Interviewer: The starting design is an 89-residue minibinder: SPEAIVASKIANRGRKLATLYTQYNILIDELLKELKEEEAKKEKDEKLIKEIKETLSAAYKTRSEAEATIAMLGVMIAFFAAYLHAVNN

Its target is a YvrJ family protein from Bacillota: MEDLWTQVGNVGFPMVMAFYLLVRMEPLIKELQKSVTLLTVVVARLGGLDYQEAKGLLEGKGVSK

Here is the predicted structure of the unmutated complex.
């Protein structure tokens, strides 16, 4: 607890961290989305399904319709 | 309020990440199931087993990166909460 919360520097550190995280999140989300798509294809081939069928099952597992 | 807008954006991106992470774990579980089934066969397809294992290895690395980002998001939320408390003193 030896931070500099009485100093202006403490206000700047959370904002720098927020900006860094936002900048890092976009490429990670995009890469993860791409990986989900590719992995869905692999799983579909192993299960004898085409991509659209596998994608529909994956999205259906997330939320009951 | 600018702070609320930033918090909202972080939360929206975090929800997207959590959704993708959940979908990724479902796919990993399915790959593990397929691996176990192939390894249990009397006449195994060793090339397929190798391919599944390599796919899982790459998937675990990507999942670890997502997990680290989710953990950082939690730290950021804690920092914003502390910041708002300090500002309101």
């Amino acid at each position: 607890m030896e931070d500099l919360w009485t100093q202006v520097g403490n206000v700047g550190f959370p904002m720098v961290m927020a900006f860094y995280l936002l900048v890092r999140m976009e490429p990670l989300i995009k890469e993860l989305q791409k990986s989900v798509t590719l992995l869905t294809v692999v799983v579909a081939r192993l299960g004898g399904l085409d991509y659209q069928e596998a994608k529909g099952l994956l999205e259906g597992k997330g939320v009951s319709k | 309020s600018p702070e609320a807008i930033v918090a909202s954006k972080i939360a929206n991106r975090g929800r997207k990440l959590a959704t993708l992470y959940t979908q990724y774990n479902i796919l990993i579980d399915e790959l593990l199931k397929e691996l176990k089934e192939e390894e249990a066969k009397k006449e195994k397809d060793e090339k397929l087993i190798k391919e599944i294992k390599e796919t899982l290895s790459a998937a675990y690395k990507t999942r670890s990166e997502a997990e680290a980002t989710i953990a950082m998001l939690g730290v950021m939320i804690a920092f914003f909460a502390a910041y708002l408390h300090a500002v309101n003193n």

How does the design sit?

Designer: Its two helices lie along a largely helical, hydrophobic surface. On the binder's first helix, Leu17, Leu20, Tyr24, Leu27 and Leu31 follow the target from Ile29 to Val43, while Arg13 forms a salt bridge with target Glu26. On the second, Leu73, Met76, Phe79, Phe80 and Tyr83 cover the target from Val11 to Leu21. All structures and outcomes here are computed, with nothing measured in a lab.

Interviewer: Consider L27A. Does it raise, lower or preserve predicted binding?

Designer: It lowers it. Binder Leu27 nestles among target Val36, Leu39, Val43 and Leu58, and with alanine the complex has no reliable predicted arrangement. A lone methyl group is probably too small to fill that hydrophobic patch.

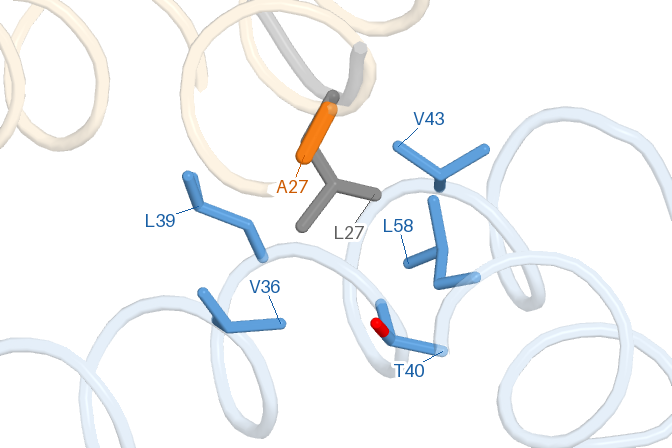
L27A, with the old side chain gray, the new one orange, and target Val36, Leu39, Thr40, Val43 and Leu58 blue. Each close-up shows one of several predicted models, with close polar atoms joined by dashes; the text counts only contacts that most of the models share.

Interviewer: What happens to predicted affinity with L27I?

Designer: It falls. Isoleucine matches leucine in size and greasiness, yet the binder can no longer be placed with confidence. Branching next to the backbone may fit poorly against target Val36, Leu39 and Val43, suggesting that shape matters here too.

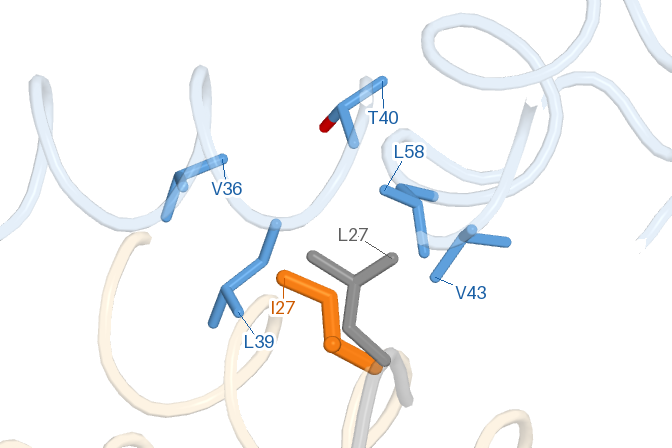
L27I beside target Val36, Leu39, Val43 and Leu58.

Interviewer: Should L27I+F80A count as a gain in binding?

Designer: No, it is predicted to lose binding. Besides altering binder Leu27, it removes the Phe80 ring that rests on target Met15, and the pose is uncertain. Since L27I already does harm alone, this round says little about position 80.

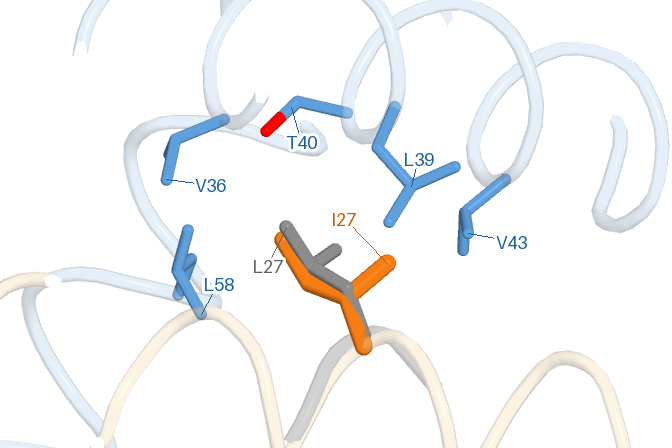
L27I, laid onto the earlier design's pose, near target Val36, Leu39 and Val43.

Interviewer: Is Q23L better, worse or a tie?

Designer: Worse, as modelled. Binder Gln23 lies against target Leu58, so leucine might seem a natural partner, but no dependable pose emerges. The contacts don't explain this loss.

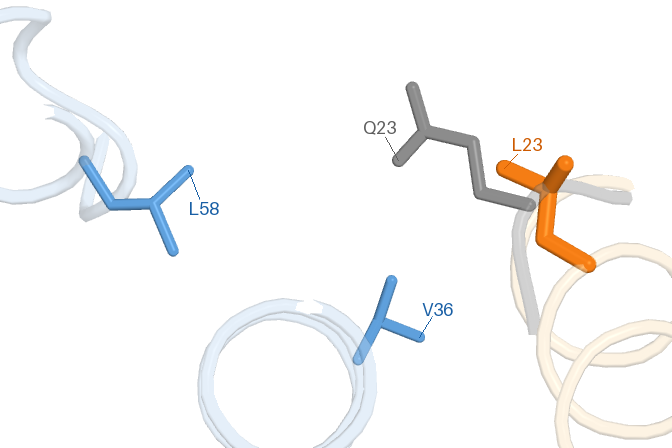
Q23L with target Val36 and Leu58.

Interviewer: Is L17Q bad news for binding?

Designer: Yes, the prediction is bad news. Binder Leu17 leans on target Ile29, and with glutamine the docking becomes uncertain. Burying an amide among hydrocarbon side chains probably costs it hydrogen bonds to water without offering replacements.

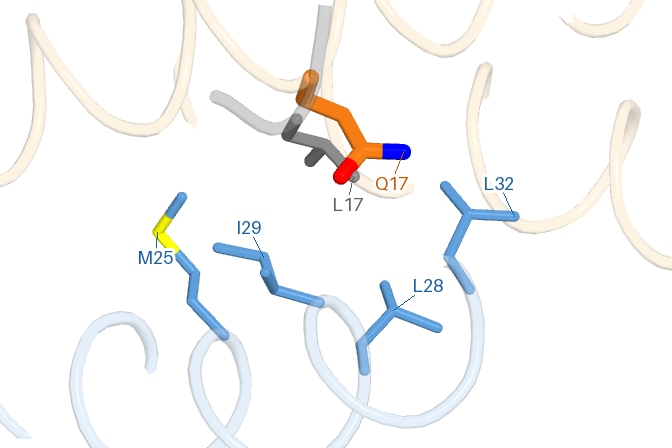
L17Q, laid onto the earlier design's pose, with target Met25, Leu28, Ile29 and Leu32.

Interviewer: Does L73I raise, lower or preserve predicted binding?

Designer: It roughly preserves it. The binder side chain trades target Leu21 for Met25, and binder Leu17 picks up target Leu28. One hydrophobic contact seems to stand in for another. The starting design remains the current lead.

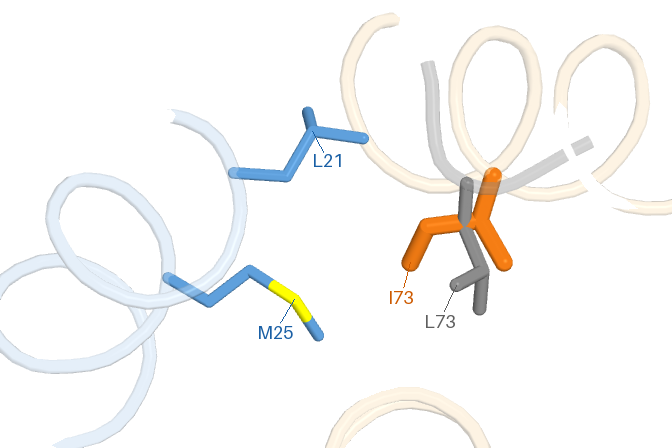
L73I with target Leu21 and Met25.

Interviewer: How does predicted affinity respond to G14W+L31E?

Designer: It falls. Binder Gly14 only grazes target Met25, while binder Leu31 sits on target Val43, and the variant has no trustworthy pose. Tryptophan could crowd the interface, or glutamate could put a charge against a greasy surface. This round can't separate the two.

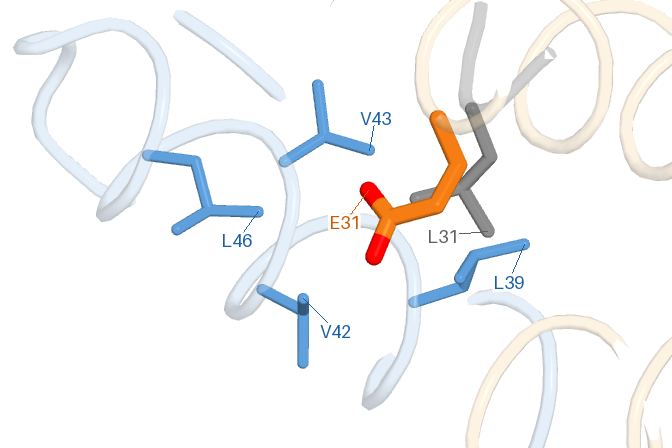
L31E beside target Leu39, Val42, Val43 and Leu46.

Interviewer: Does K16Y+F79L gain binding?

Designer: No, it is predicted to be neutral. Like the lysine, binder Tyr16 touches target Ile29, and it also meets and hydrogen-bonds to target Gln33. Binder Leu79 only brushes target Phe13, where the phenylalanine made firmer contact. The changes might offset each other, or both might matter little.

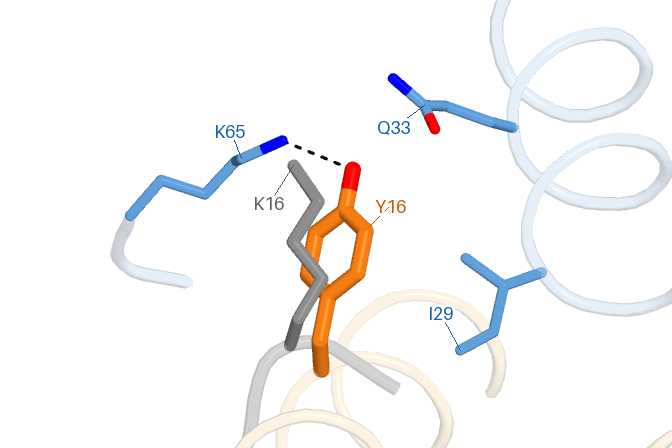
K16Y with target Ile29, Gln33 and Lys65.

Interviewer: How would you tag K16Y alone: better, worse or tie?

Designer: A predicted tie. Binder Tyr16 again keeps target Ile29 and hydrogen-bonds to Gln33, while binder Phe79 loses target Phe13. The hydrogen bond may merely replace one with water. Neither K16Y variant is carried forward.

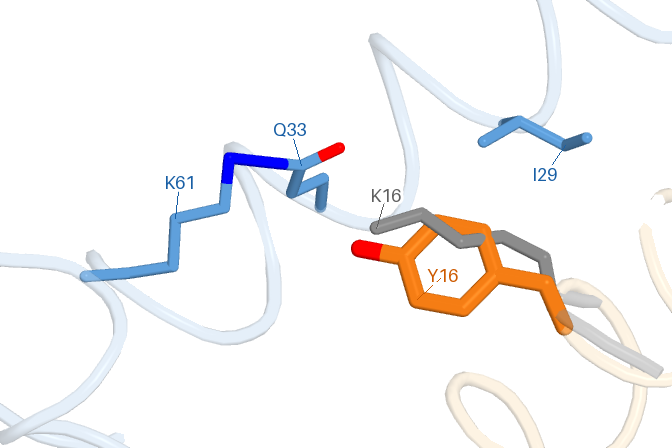
K16Y, with the old binder laid onto the new pose, near target Ile29, Gln33 and Lys61.

Interviewer: Is E34K bad news?

Designer: No, it's good news for predicted binding, and this becomes the current lead. Binder Glu34 touches target Leu46, whereas the lysine lies against Gly47. Elsewhere, binder Leu17, Ile26 and Leu27 gain target Leu28, Lys61 and Thr40 respectively, while binder Ile52 and Leu73 let go of target Leu46 and Leu21. A positive charge may suit the carbonyl-rich end of a target helix better than a negative one, though no new salt bridge or hydrogen bond appears.

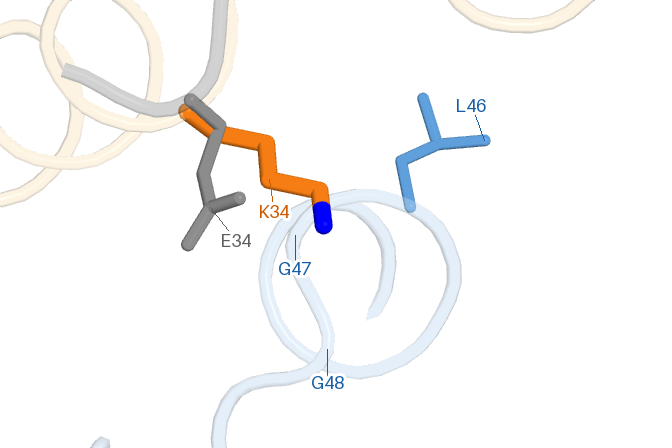
E34K, with the old binder laid onto the new pose, near target Leu46, Gly47 and Gly48.

Interviewer: On that lead, does L27K raise, lower or preserve predicted binding?

Designer: It lowers it. The lysine keeps target Leu39 and Thr40 but gives up leucine's contacts with Val36, Val43 and Leu58. Binder Gln23 and Ile26 also come away from target Leu58. Lysine's flexible chain and charged tip probably make a poor substitute in this nonpolar patch.

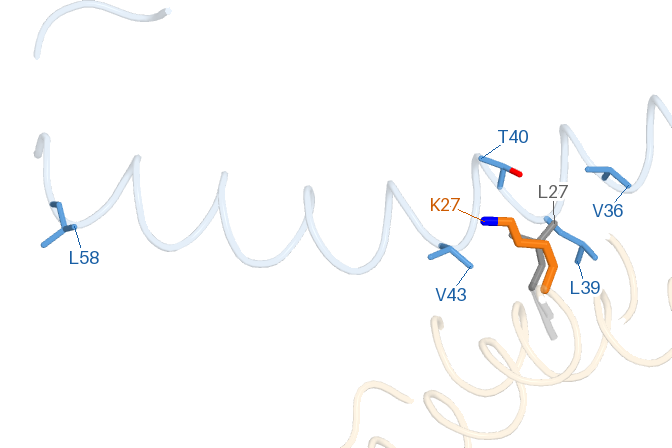
L27K among target Val36, Leu39, Thr40, Val43 and Leu58.

Interviewer: Describe what V6E+L31F does to predicted affinity.

Designer: It falls sharply. Binder Val6 lightly touches target Met15 and Ala18, and binder Leu31 fits against target Leu39 and Val43. The variant can't be reliably placed. A charge near the first patch or a bulky ring in the second could be responsible.

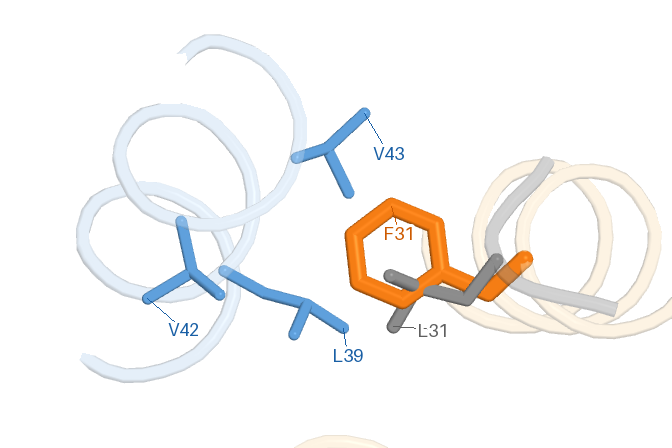
L31F, laid onto the earlier design's pose, with target Leu39, Val42 and Val43.

Interviewer: Is L17R+E30M a gain-of-binding variant?

Designer: No, it has a large predicted loss. In the current lead, binder Leu17 meets target Leu28 and Ile29, and binder Glu30 meets target Leu57. No convincing pose survives the changes. Arginine on that hydrophobic surface is a plausible cause, given L17Q, but E30M may contribute.

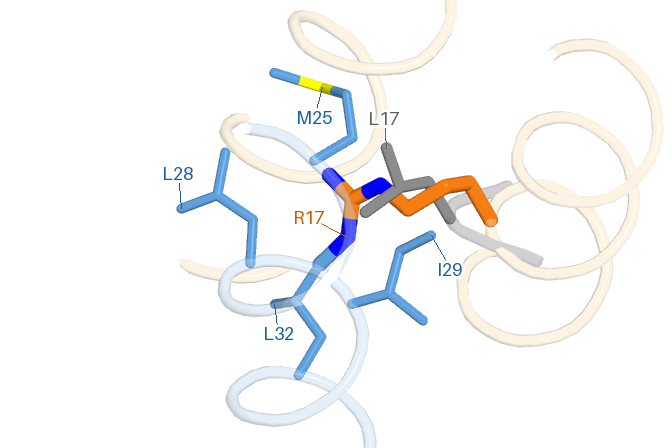
L17R with target Met25, Leu28, Ile29 and Leu32.

Interviewer: Better, worse or tie for L20H?

Designer: A tie in the predictions, so it isn't kept. Histidine retains leucine's contacts with target Leu32 and Gln33 but not Ile29. Binder Tyr83 gains a hydrogen bond to the backbone of target Asn10, and binder Leu73 loses target Arg24. With a glutamine alongside, position 20 may have room for some polarity.

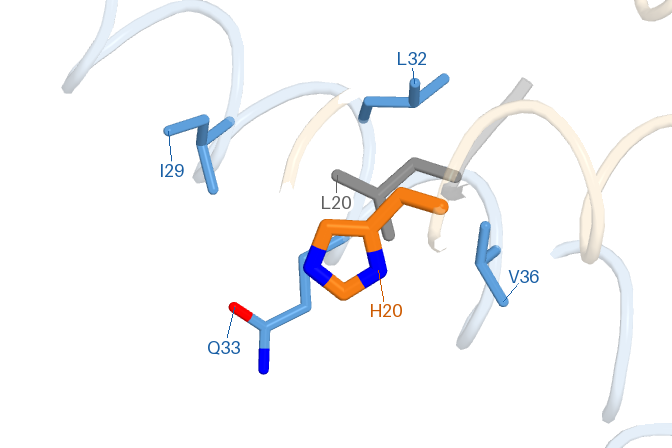
L20H beside target Ile29, Leu32, Gln33 and Val36.

Interviewer: Would L84V be bad news for binding?

Designer: It's predicted to be neither good nor bad. Neither side chain keeps steady contact with the target, which probably explains the indifference. Far away, target Leu46 swaps binder Glu51 for Lys34. The current lead stands.

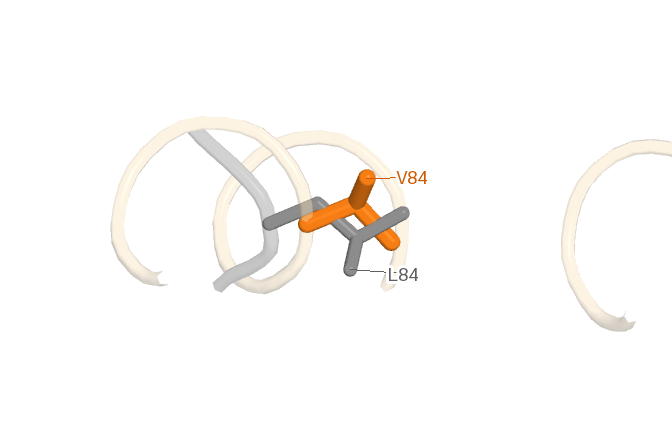
L84V, with the old binder laid onto the new pose and no target residue close enough to draw.

Interviewer: Consider Y24I. Is predicted binding raised, lowered or preserved?

Designer: Raised, and it joins E34K in the current lead. Binder Tyr24 spans target Ser35, Val36 and Leu39, whereas isoleucine touches only Val36, and the pose shifts. Binder Lys9, Ala59 and Thr62 now reach target Leu22, Leu39 and Ser35 respectively, although binder Leu17, Leu20 and Leu27 each give up some contact. The smaller side chain may let the binder's second helix settle closer to the target.

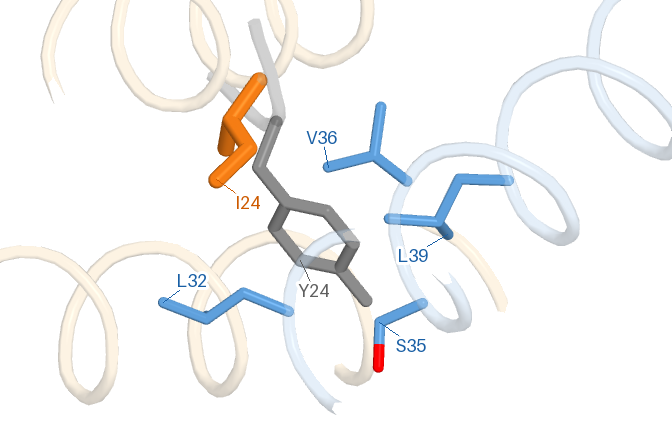
Y24I with target Leu32, Ser35, Val36 and Leu39.

Interviewer: What happens to predicted affinity with A66I+M76A?

Designer: It rises, and both changes are kept. Binder position 66 still meets target Leu32, now with a larger hydrophobic side chain. Binder Ala76 retains target Leu21 and Leu22 but drops methionine's contacts with Ala18 and Met25. Binder Val6, Lys9 and Ile10 gain target Met15, Phe19 and Leu22 respectively, while binder Ile24, Ala59 and Thr62 lose target Val36, Leu39 and Ser35. Adding bulk in one place and trimming it in another may seat the helices more evenly, but neither change can be credited alone.

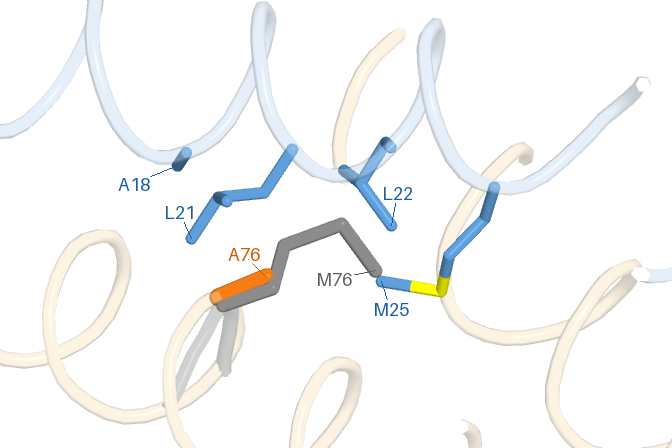
M76A with target Ala18, Leu21, Leu22 and Met25.

Interviewer: Which design comes out best overall?

Designer: E34K+Y24I+A66I+M76A, which has a confidently modelled interface and is predicted to bind far better than the start. Its sequence is: SPEAIVASKIANRGRKLATLYTQINILIDELLKKLKEEEAKKEKDEKLIKEIKETLSAAYKTRSEIEATIAMLGVAIAFFAAYLHAVNN

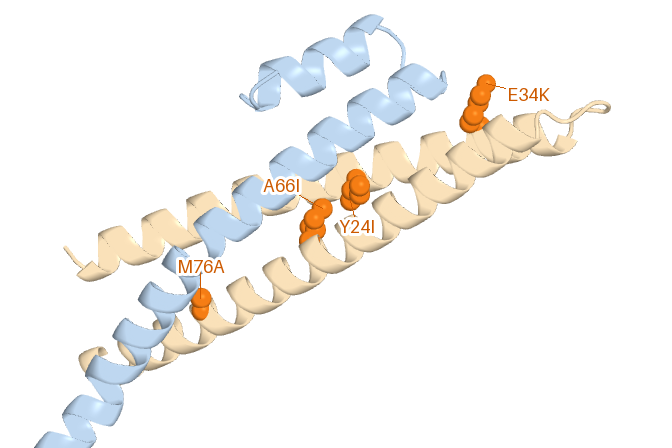
The whole final complex, with the target pale blue, the binder pale orange and the side chains that differ from the start as orange spheres.

Interviewer: What does this target want from a binder?

Designer: The predictions favor a long hydrophobic face with carefully sized side chains. On the binder's first helix, that means Leu17 against target Ile29 and Leu27 against target Leu39, Thr40 and Val43, probably supported by Leu31. Binder Gln23 is preferred over leucine, isoleucine over tyrosine at 24, and lysine over glutamate at 34. Binder Arg13 keeps its salt bridge to target Glu26, though no variant tests it.

On the binder's second helix, they favor Ile66 together with a small Ala76, facing target Leu32 and the Leu21 and Leu22 patch respectively. Binder Met72, Phe79, Phe80 and Tyr83 extend the nonpolar cover toward target Val11. Binder positions 16, 20, 73, 79 and 84 tolerate the substitutions tried, with no predicted gain.

The predictions argue against shrinking, rebranching or charging binder Leu27, and against a polar residue at 17. Glutamate or phenylalanine at 31 is also suspect, though each appears only alongside another change.